# Reshaping a minibinder for phosphoribosylaminoimidazole carboxylase

The target, phosphoribosylaminoimidazole carboxylase: MNGKAIVLMGSERDLEFCREIAKCLKLLGVEYAFRVASAHKTPEQVLAILKEFEKDKIVYVTVAGRSNALSAFVDANTSKPVIACPPYSEKYGGADIYSSLRVPSGIGSTVTIEPEGAAIAAAKILALEDKALEKRVKDYQSAKKKELEKADGSVKKLK

The starting 65-residue minibinder: SGEWRVLLEILEMELAQRIALREEAREQGDPEGEQLETADVEETLAGMVLARRLIPEAEAAEARS

Predicted complex (target, then binder):
Amino acid sequence: MNGKAIVLMGSERDLEFCREIAKCLKLLGVEYAFRVASAHKTPEQVLAILKEFEKDKIVYVTVAGRSNALSAFVDANTSKPVIACPPYSEKYGGADIYSSLRVPSGIGSTVTIEPEGAAIAAAKILALEDKALEKRVKDYQSAKKKELEKADGSVKKLK
Amino acid sequence: SGEWRVLLEILEMELAQRIALREEAREQGDPEGEQLETADVEETLAGMVLARRLIPEAEAAEARS
């Protein structure tokens, strides 16, 4: 079974942010789907989505902004890995990130801030049982290193 | 009913954070921030009301099975 990332957003307003995550998932060759449900407003729908995928190889990428109960609720109700990727805000020094971090005991969701970070984290988990995906992750990392080497070569010529 | 009790616990922790951020916005003289946090507090409270309602409904259903 090929692994899949479910990008679960708390509101359709986060669709463009989710598309940034999906761009990197697509680059890595990770199958994905977008889903919408709110832990505040439609918690029964959240559980229905988890039930739908319970027999699949899944990593959940949860996207809920300022108030991110979604990641903890999803994590508490699935044995699948959960990666929170809340749209970041600089307000109060970024303190709203604590909504993703301050969770009840026994919840094991992880947090990434950058859309690419969420995609790579999901890919790395799925790659544990997928050698071809592992190679694509390594190729992605190699390309990033070469871009930095090229940038150094350019900048060191500046005055 | 366990899933709803966990949801309620999550929302209680979030409420405390939202109230603290609202107070900080008030102290900094940031009425736009205070309004945003007030809306977040209200959304969290509404979610807690829903979770509290779902608990006895789930327990009644479990008792019938």
């Amino acid at each position: 079974m090929n692994g899949k990332a479910i990008v679960l957003m708390g509101s359709e307003r986060d669709l463009e942010f989710c598309r940034e995550i999906a761009k990197c998932l697509k680059l890595l060759g990770v199958e994905y789907a977008f889903r919408v449900a709110s832990a505040h407003k439609t918690p029964e729908q959240v559980l229905a989505i988890l039930k739908e995928f319970e027999k699949d190889k899944i990593v959940y990428v949860t996207v809920a902004g300022r108030s991110n109960a979604l990641s903890a609720f999803v994590d508490a109700n699935t044995s699948k890995p959960v990666i929170a990727c809340p749209p970041y805000s600089e307000k109060y020094g970024g303190a709203d990130i604590y909504s993703s971090l301050r969770v009840p005991s026994g919840i094991g969701s992880t947090v990434t801030i950058e859309p690419e970070g969420a995609a790579i984290a999901a890919a790395k988990i799925l790659a544990l049982e997928d050698k071809a995906l592992e190679k694509r992750v390594k190729d992605y990392q190699s390309a990033k290193k070469k871009e930095l080497e090229k940038a150094d070569g350019s900048v060191k010529k500046l005055k | 009913s366990g899933e709803w009790r966990v949801l309620l616990e999550i929302l209680e922790m979030e409420l405390a954070q939202r109230i603290a951020l609202r107070e900080e916005a008030r102290e900094q003289g940031d009425p736009e921030g205070e309004q945003l946090e007030t809306a977040d507090v209200e959304e969290t409270l509404a979610g807690m009301v829903l979770a509290r309602r779902l608990i006895p409904e789930a327990e009644a259903a479990e008792a019938r099975s």

The target's site combines a largely hydrophobic patch (P43, L47, A69, A72, F73, P104) with polar residues including H40, K41, E44, R66, S67 and D96. The binder's first helix makes most of the contacts, supported by its second. All structures and outcomes here are computed predictions, untested by experiment.

Each step swaps binder residues in the current lead, initially the starting design.

## 1. W4→L/E14→W/Q17→K

W4 rests against the target's P43, E44, L47 and F73. E14 hydrogen-bonds to target H40 and S67, and Q17 to the backbone of target S99.

Predicted affinity decreases, and the swaps are dropped. No reliable pose emerges, but shrinking W4 or crowding the polar site around position 14 could be responsible.

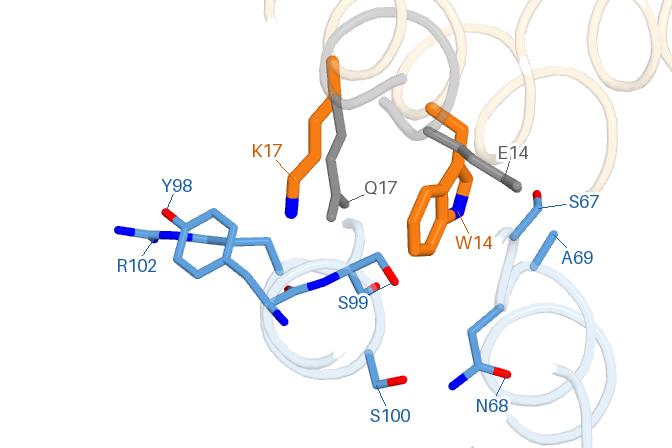
E14→W and Q17→K near target S67 and S99, with old side chains gray, new ones orange and target residues blue. Here and below, any dashes link polar atoms that lie close in one sampled model; the text goes by what most predictions agree on, which may be fewer bonds.

## 2. E3→F/L7→R/E14→G

E3 touches target L47, L7 lies against target P43 and F73, and E14 supplies its hydrogen bonds.

The modelled interaction gets much weaker, so the lead stands. The binder's placement is uncertain; plausibly, arginine's charge suits the hydrophobic patch poorly, while glycine destabilizes the helix.

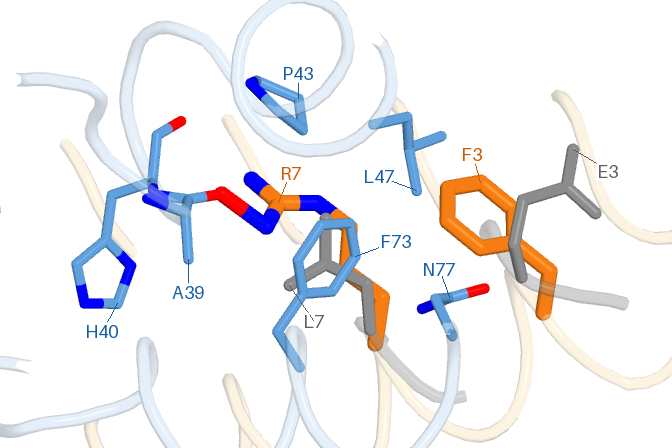
L7→R and E3→F beside target P43, L47 and F73.

## 3. I10→W/D40→Q

I10 nestles among the target's A69, A72, F73, P104 and I107. On the second helix, D40 forms a salt bridge with target R66.

Predicted affinity falls sharply, and neither swap stays. There is no dependable pose, though tryptophan may overfill the pocket, and neutral glutamine cannot form a salt bridge.

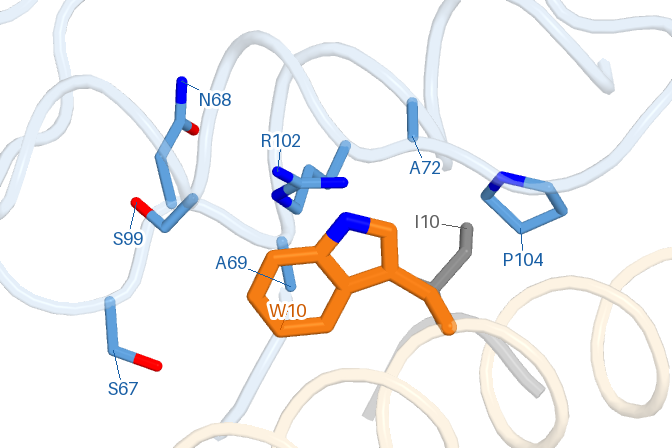
I10→W among target A69, A72 and P104.

## 4. R18→E/L21→F/L54→M

R18 hydrogen-bonds to the backbone of target R66, bringing two positive charges close. L21 touches target Y92, and L54 target E44.

Predicted affinity holds about level, leaving the lead in place. E18 bonds to target S67, F21 adds target A95 and D96, and M54 only grazes E44. Binder W4 loses target F73, so gains and losses may cancel.

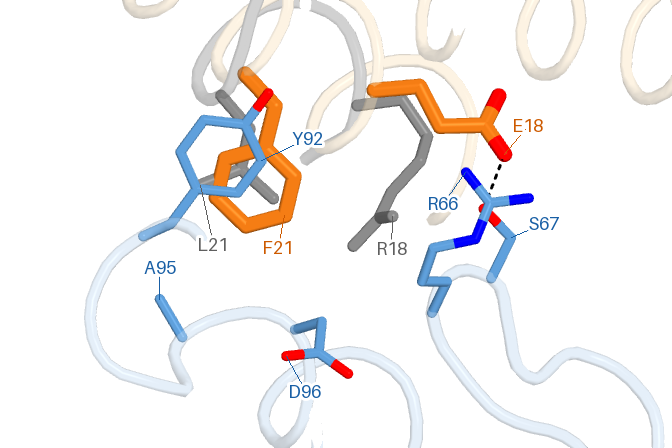
L21→F and R18→E near target R66, S67 and Y92.

## 5. R18→H/L21→Y

Again R18 starts beside target R66, and L21 against target Y92.

The modelled interaction is essentially unchanged, and the lead stays. H18 hydrogen-bonds to target S67, while Y21 merely brushes target A95 and Y98. Looser packing may offset any relief from charge repulsion.

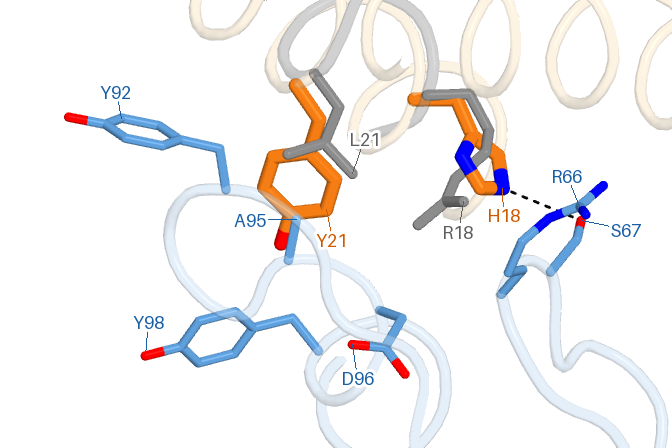
R18→H and L21→Y near target S67, A95 and Y98.

## 6. L11→Y/Q17→H/E43→A

L11 and E43 both touch target H40, and E43 pairs with target K41. Q17 lies along target Y98 and S99.

The modelled interaction gets weaker, and the swaps are discarded. Y11 gains hydrogen bonds to target A39 and H40, and H17 to the backbone of target A95. These may not repay the lost salt bridge or the cost of stripping water from polar groups.

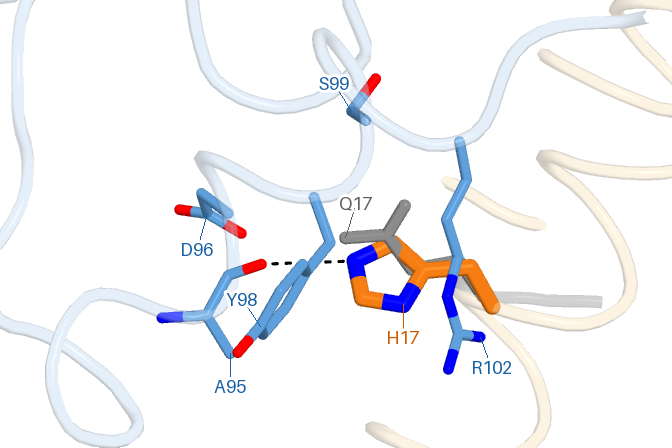
Q17→H beside target A95, Y98 and S99.

## 7. L11→R/R18→Q

L11 leans on target H40, and R18 bonds to the backbone of target R66.

Predicted affinity decreases, so the lead is retained. The binder cannot be placed reliably, but arginine may fit poorly where leucine offered a nonpolar surface.

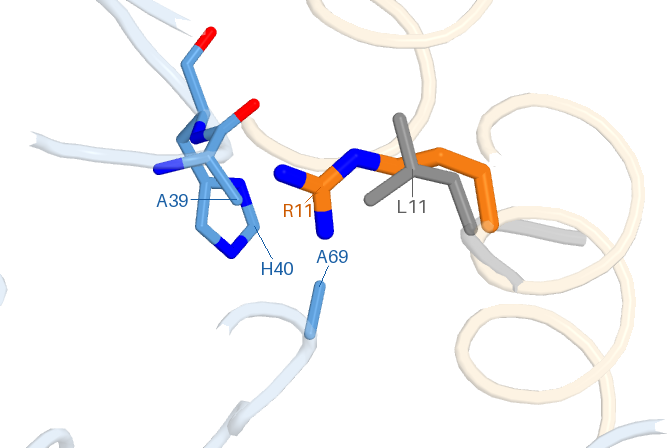
L11→R near target A39, H40 and A69.

## 8. L11→I/R18→Q/E24→D

L11 and R18 meet target H40 and R66 respectively, while E24 skims target Y92.

Little changes in predicted affinity, and nothing is kept. I11 preserves the H40 contact, Q18 bonds to target S67, and D24 has no lasting partner. Since Q18 is tolerated here, R11 is the likelier culprit in step 7.

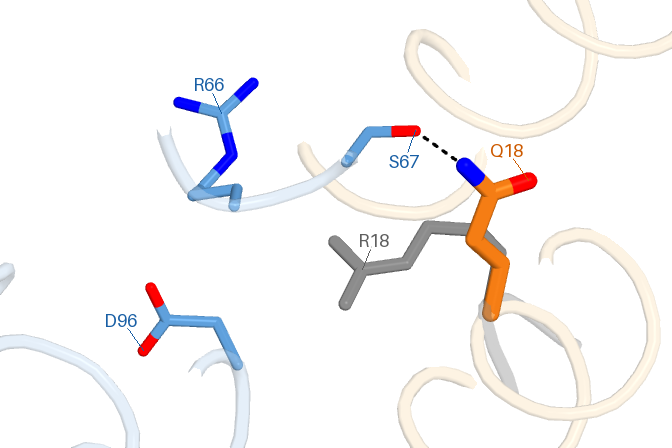
R18→Q near target R66, S67 and D96.

## 9. I10→Q/E24→L/E43→Y/L54→N

I10 fills the hydrophobic pocket. E24 skims target Y92, E43 pairs with target K41, and L54 touches target E44.

The modelled interaction becomes far weaker, and the set is dropped. No clear pose is available, but putting a polar amide in I10's pocket is a plausible cause.

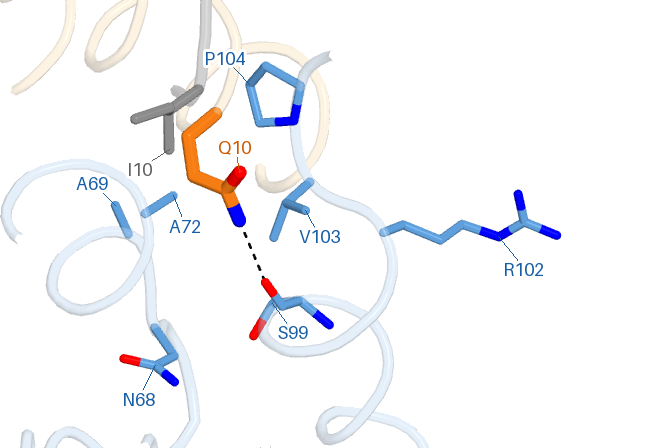
I10→Q among target A69, A72 and P104.

## 10. L11→M/R18→L/E37→Y/L50→N

L11 touches target H40, and L50 target P43. R18 and E37 both engage target R66, the latter through a salt bridge.

Predicted affinity is about the same, so the lead stands. M11 keeps H40 and Y37 rests on target Y92, while L18 and N50 make only glancing contacts. A new salt bridge from binder E32 to target K91 may compensate for the lost one.

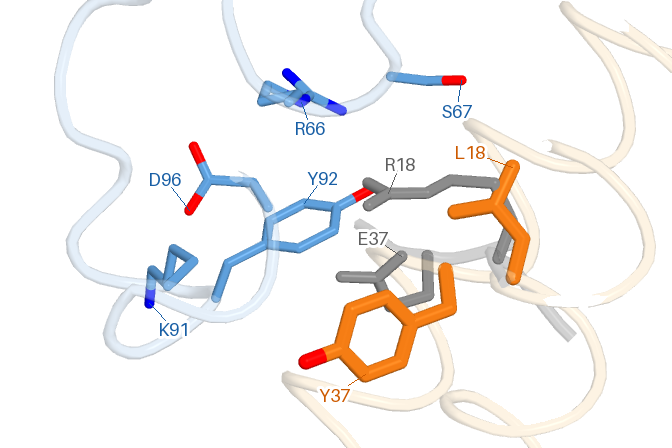
R18→L and E37→Y near target R66, K91 and Y92.

## 11. L11→F/E14→N

L11 sits against target H40, while E14, a helical turn away, hydrogen-bonds to target H40 and S67.

Predicted affinity increases, and this becomes the current lead. F11 spans target H40 and A69. N14 keeps the S67 bond and adds one to the backbone of target N68. The broader ring and shorter amide may fit well together, though neither is tested alone.

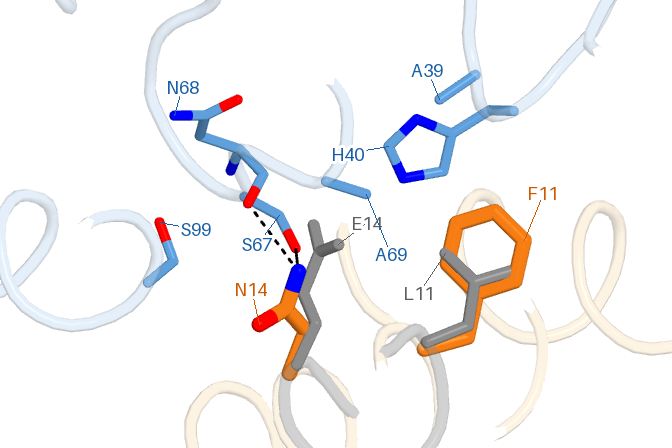
E14→N and L11→F near target H40, S67, N68 and A69.

## 12. E9→I/F11→L

E9 touches target P104, and F11 covers target H40 and A69.

The modelled interaction weakens, so the lead keeps both residues. I9 still meets P104, but L11 no longer reaches A69. That suggests the ring matters, although the swap at position 9 could contribute.

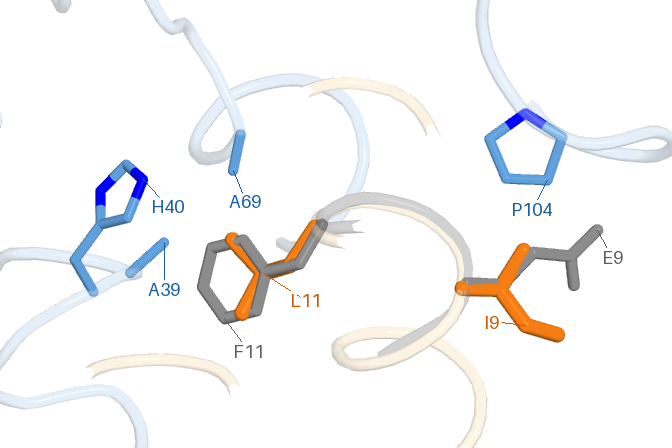
F11→L and E9→I beside target H40, A69 and P104.

## 13. E3→P/P56→V/E57→R

E3 touches target L47. P56 and E57, on the second helix, have no consistent target partner.

The modelled interaction gets stronger, and all three swaps carry forward. P3 retains L47, V56 stays off the interface, and R57 forms a salt bridge with target E44. That charge pair may help, as may the proline changes: proline suits a helix's start better than its interior.

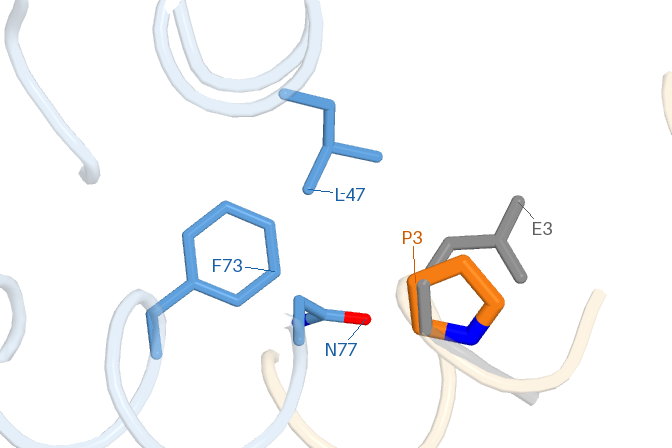
E3→P near target L47, F73 and N77.

## 14. L7→V/F11→Y

L7 contacts target P43 and F73, and F11 target H40 and A69.

Predicted affinity drops steeply, and the lead is unchanged. Without a trustworthy pose, explanations are tentative: valine is shorter and less helix-friendly than leucine, and tyrosine's hydroxyl may be costly to bury.

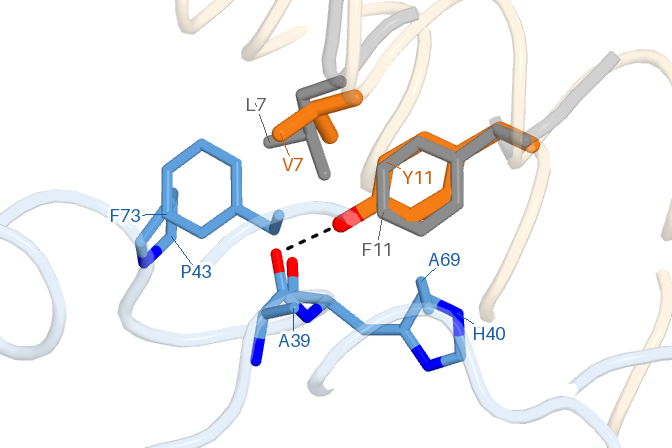
F11→Y and L7→V near target H40, P43, A69 and F73.

## 15. L7→Q/Q17→L/L21→F/L50→F

L7 and L50 both meet target P43, and L21 touches target Y92. Q17 now hydrogen-bonds to the target backbone at A95 and S99.

The result is a much weaker modelled interaction, and no swap survives. Q7 bonds to the backbone of target A39 but loses P43. L17 touches S99, F21 adds target A95 and D96, and F50 keeps P43. Position 7 is the main suspect, since every replacement there has accompanied a large decline.

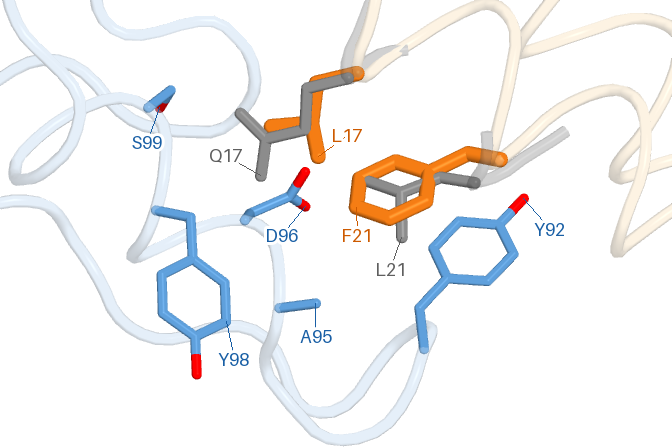
Q17→L and L21→F near target Y92, A95, D96 and S99.

## 16. Q17→L/R18→F/E37→N/E43→K

Q17 bonds to the target backbone, and E43 touches target H40. R18 pairs with target D96 but sits near the target's positive R66; conversely, E37 pairs with R66 but sits near negative D96.

Predicted affinity rises, making this the current lead. L17 lies against target Y98 and S99, and F18 spreads across target R66, S67, D96 and S99. N37 hydrogen-bonds to R66, and K43 keeps H40. Neutral side chains may suit this mixed-charge surface by making contact without repulsion, though no single swap can take the credit.

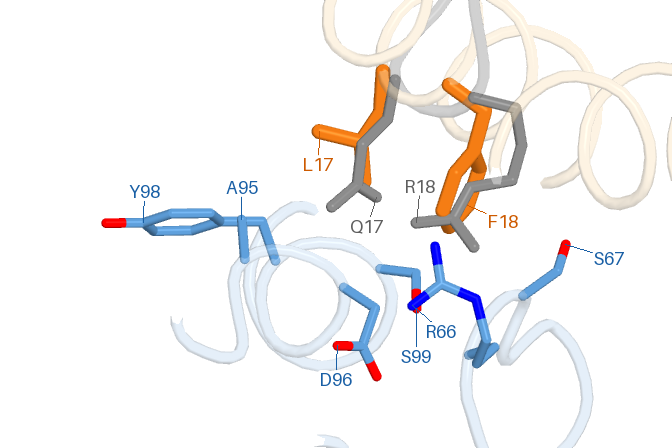
R18→F and Q17→L near target R66, D96, Y98 and S99.

## The resulting design

The best design combines steps 11, 13 and 16, and its predicted affinity is far higher than the starting design's.

Its sequence: SGPWRVLLEIFEMNLALFIALREEAREQGDPEGEQLNTADVEKTLAGMVLARRLIVRAEAAEARS

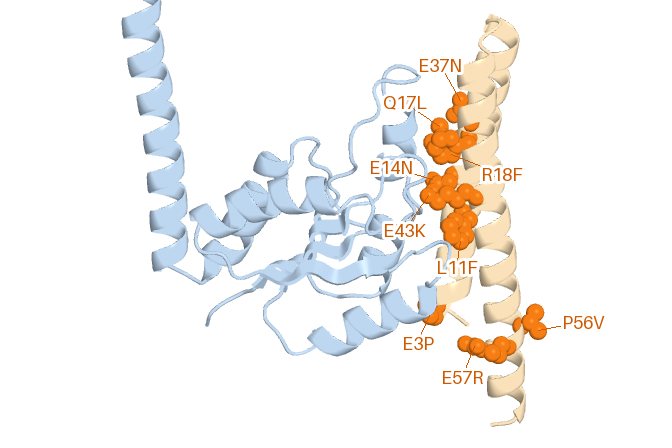
The final complex, with the target pale blue, the binder pale orange and side chains that differ from the start as orange spheres.

## What this target wants

The predictions favor a hydrophobic core of binder W4, L7 and I10 against the patch around target F73. Leucine at 7 and isoleucine at 10 look especially worth keeping, although they were only replaced alongside other swaps.

At binder position 11, phenylalanine is favored and aliphatic side chains are tolerated, while arginine and tyrosine appear best avoided. Position 14 suits a compact hydrogen-bonding residue such as asparagine, rather than tryptophan or glycine.

Around target R66 and D96, the models favor the binder's nonpolar L17 and F18 together with neutral N37. Charges seem most useful where they have a clear partner and no like-charged neighbor on the target: binder D40 with target R66, and binder R57 with target E44.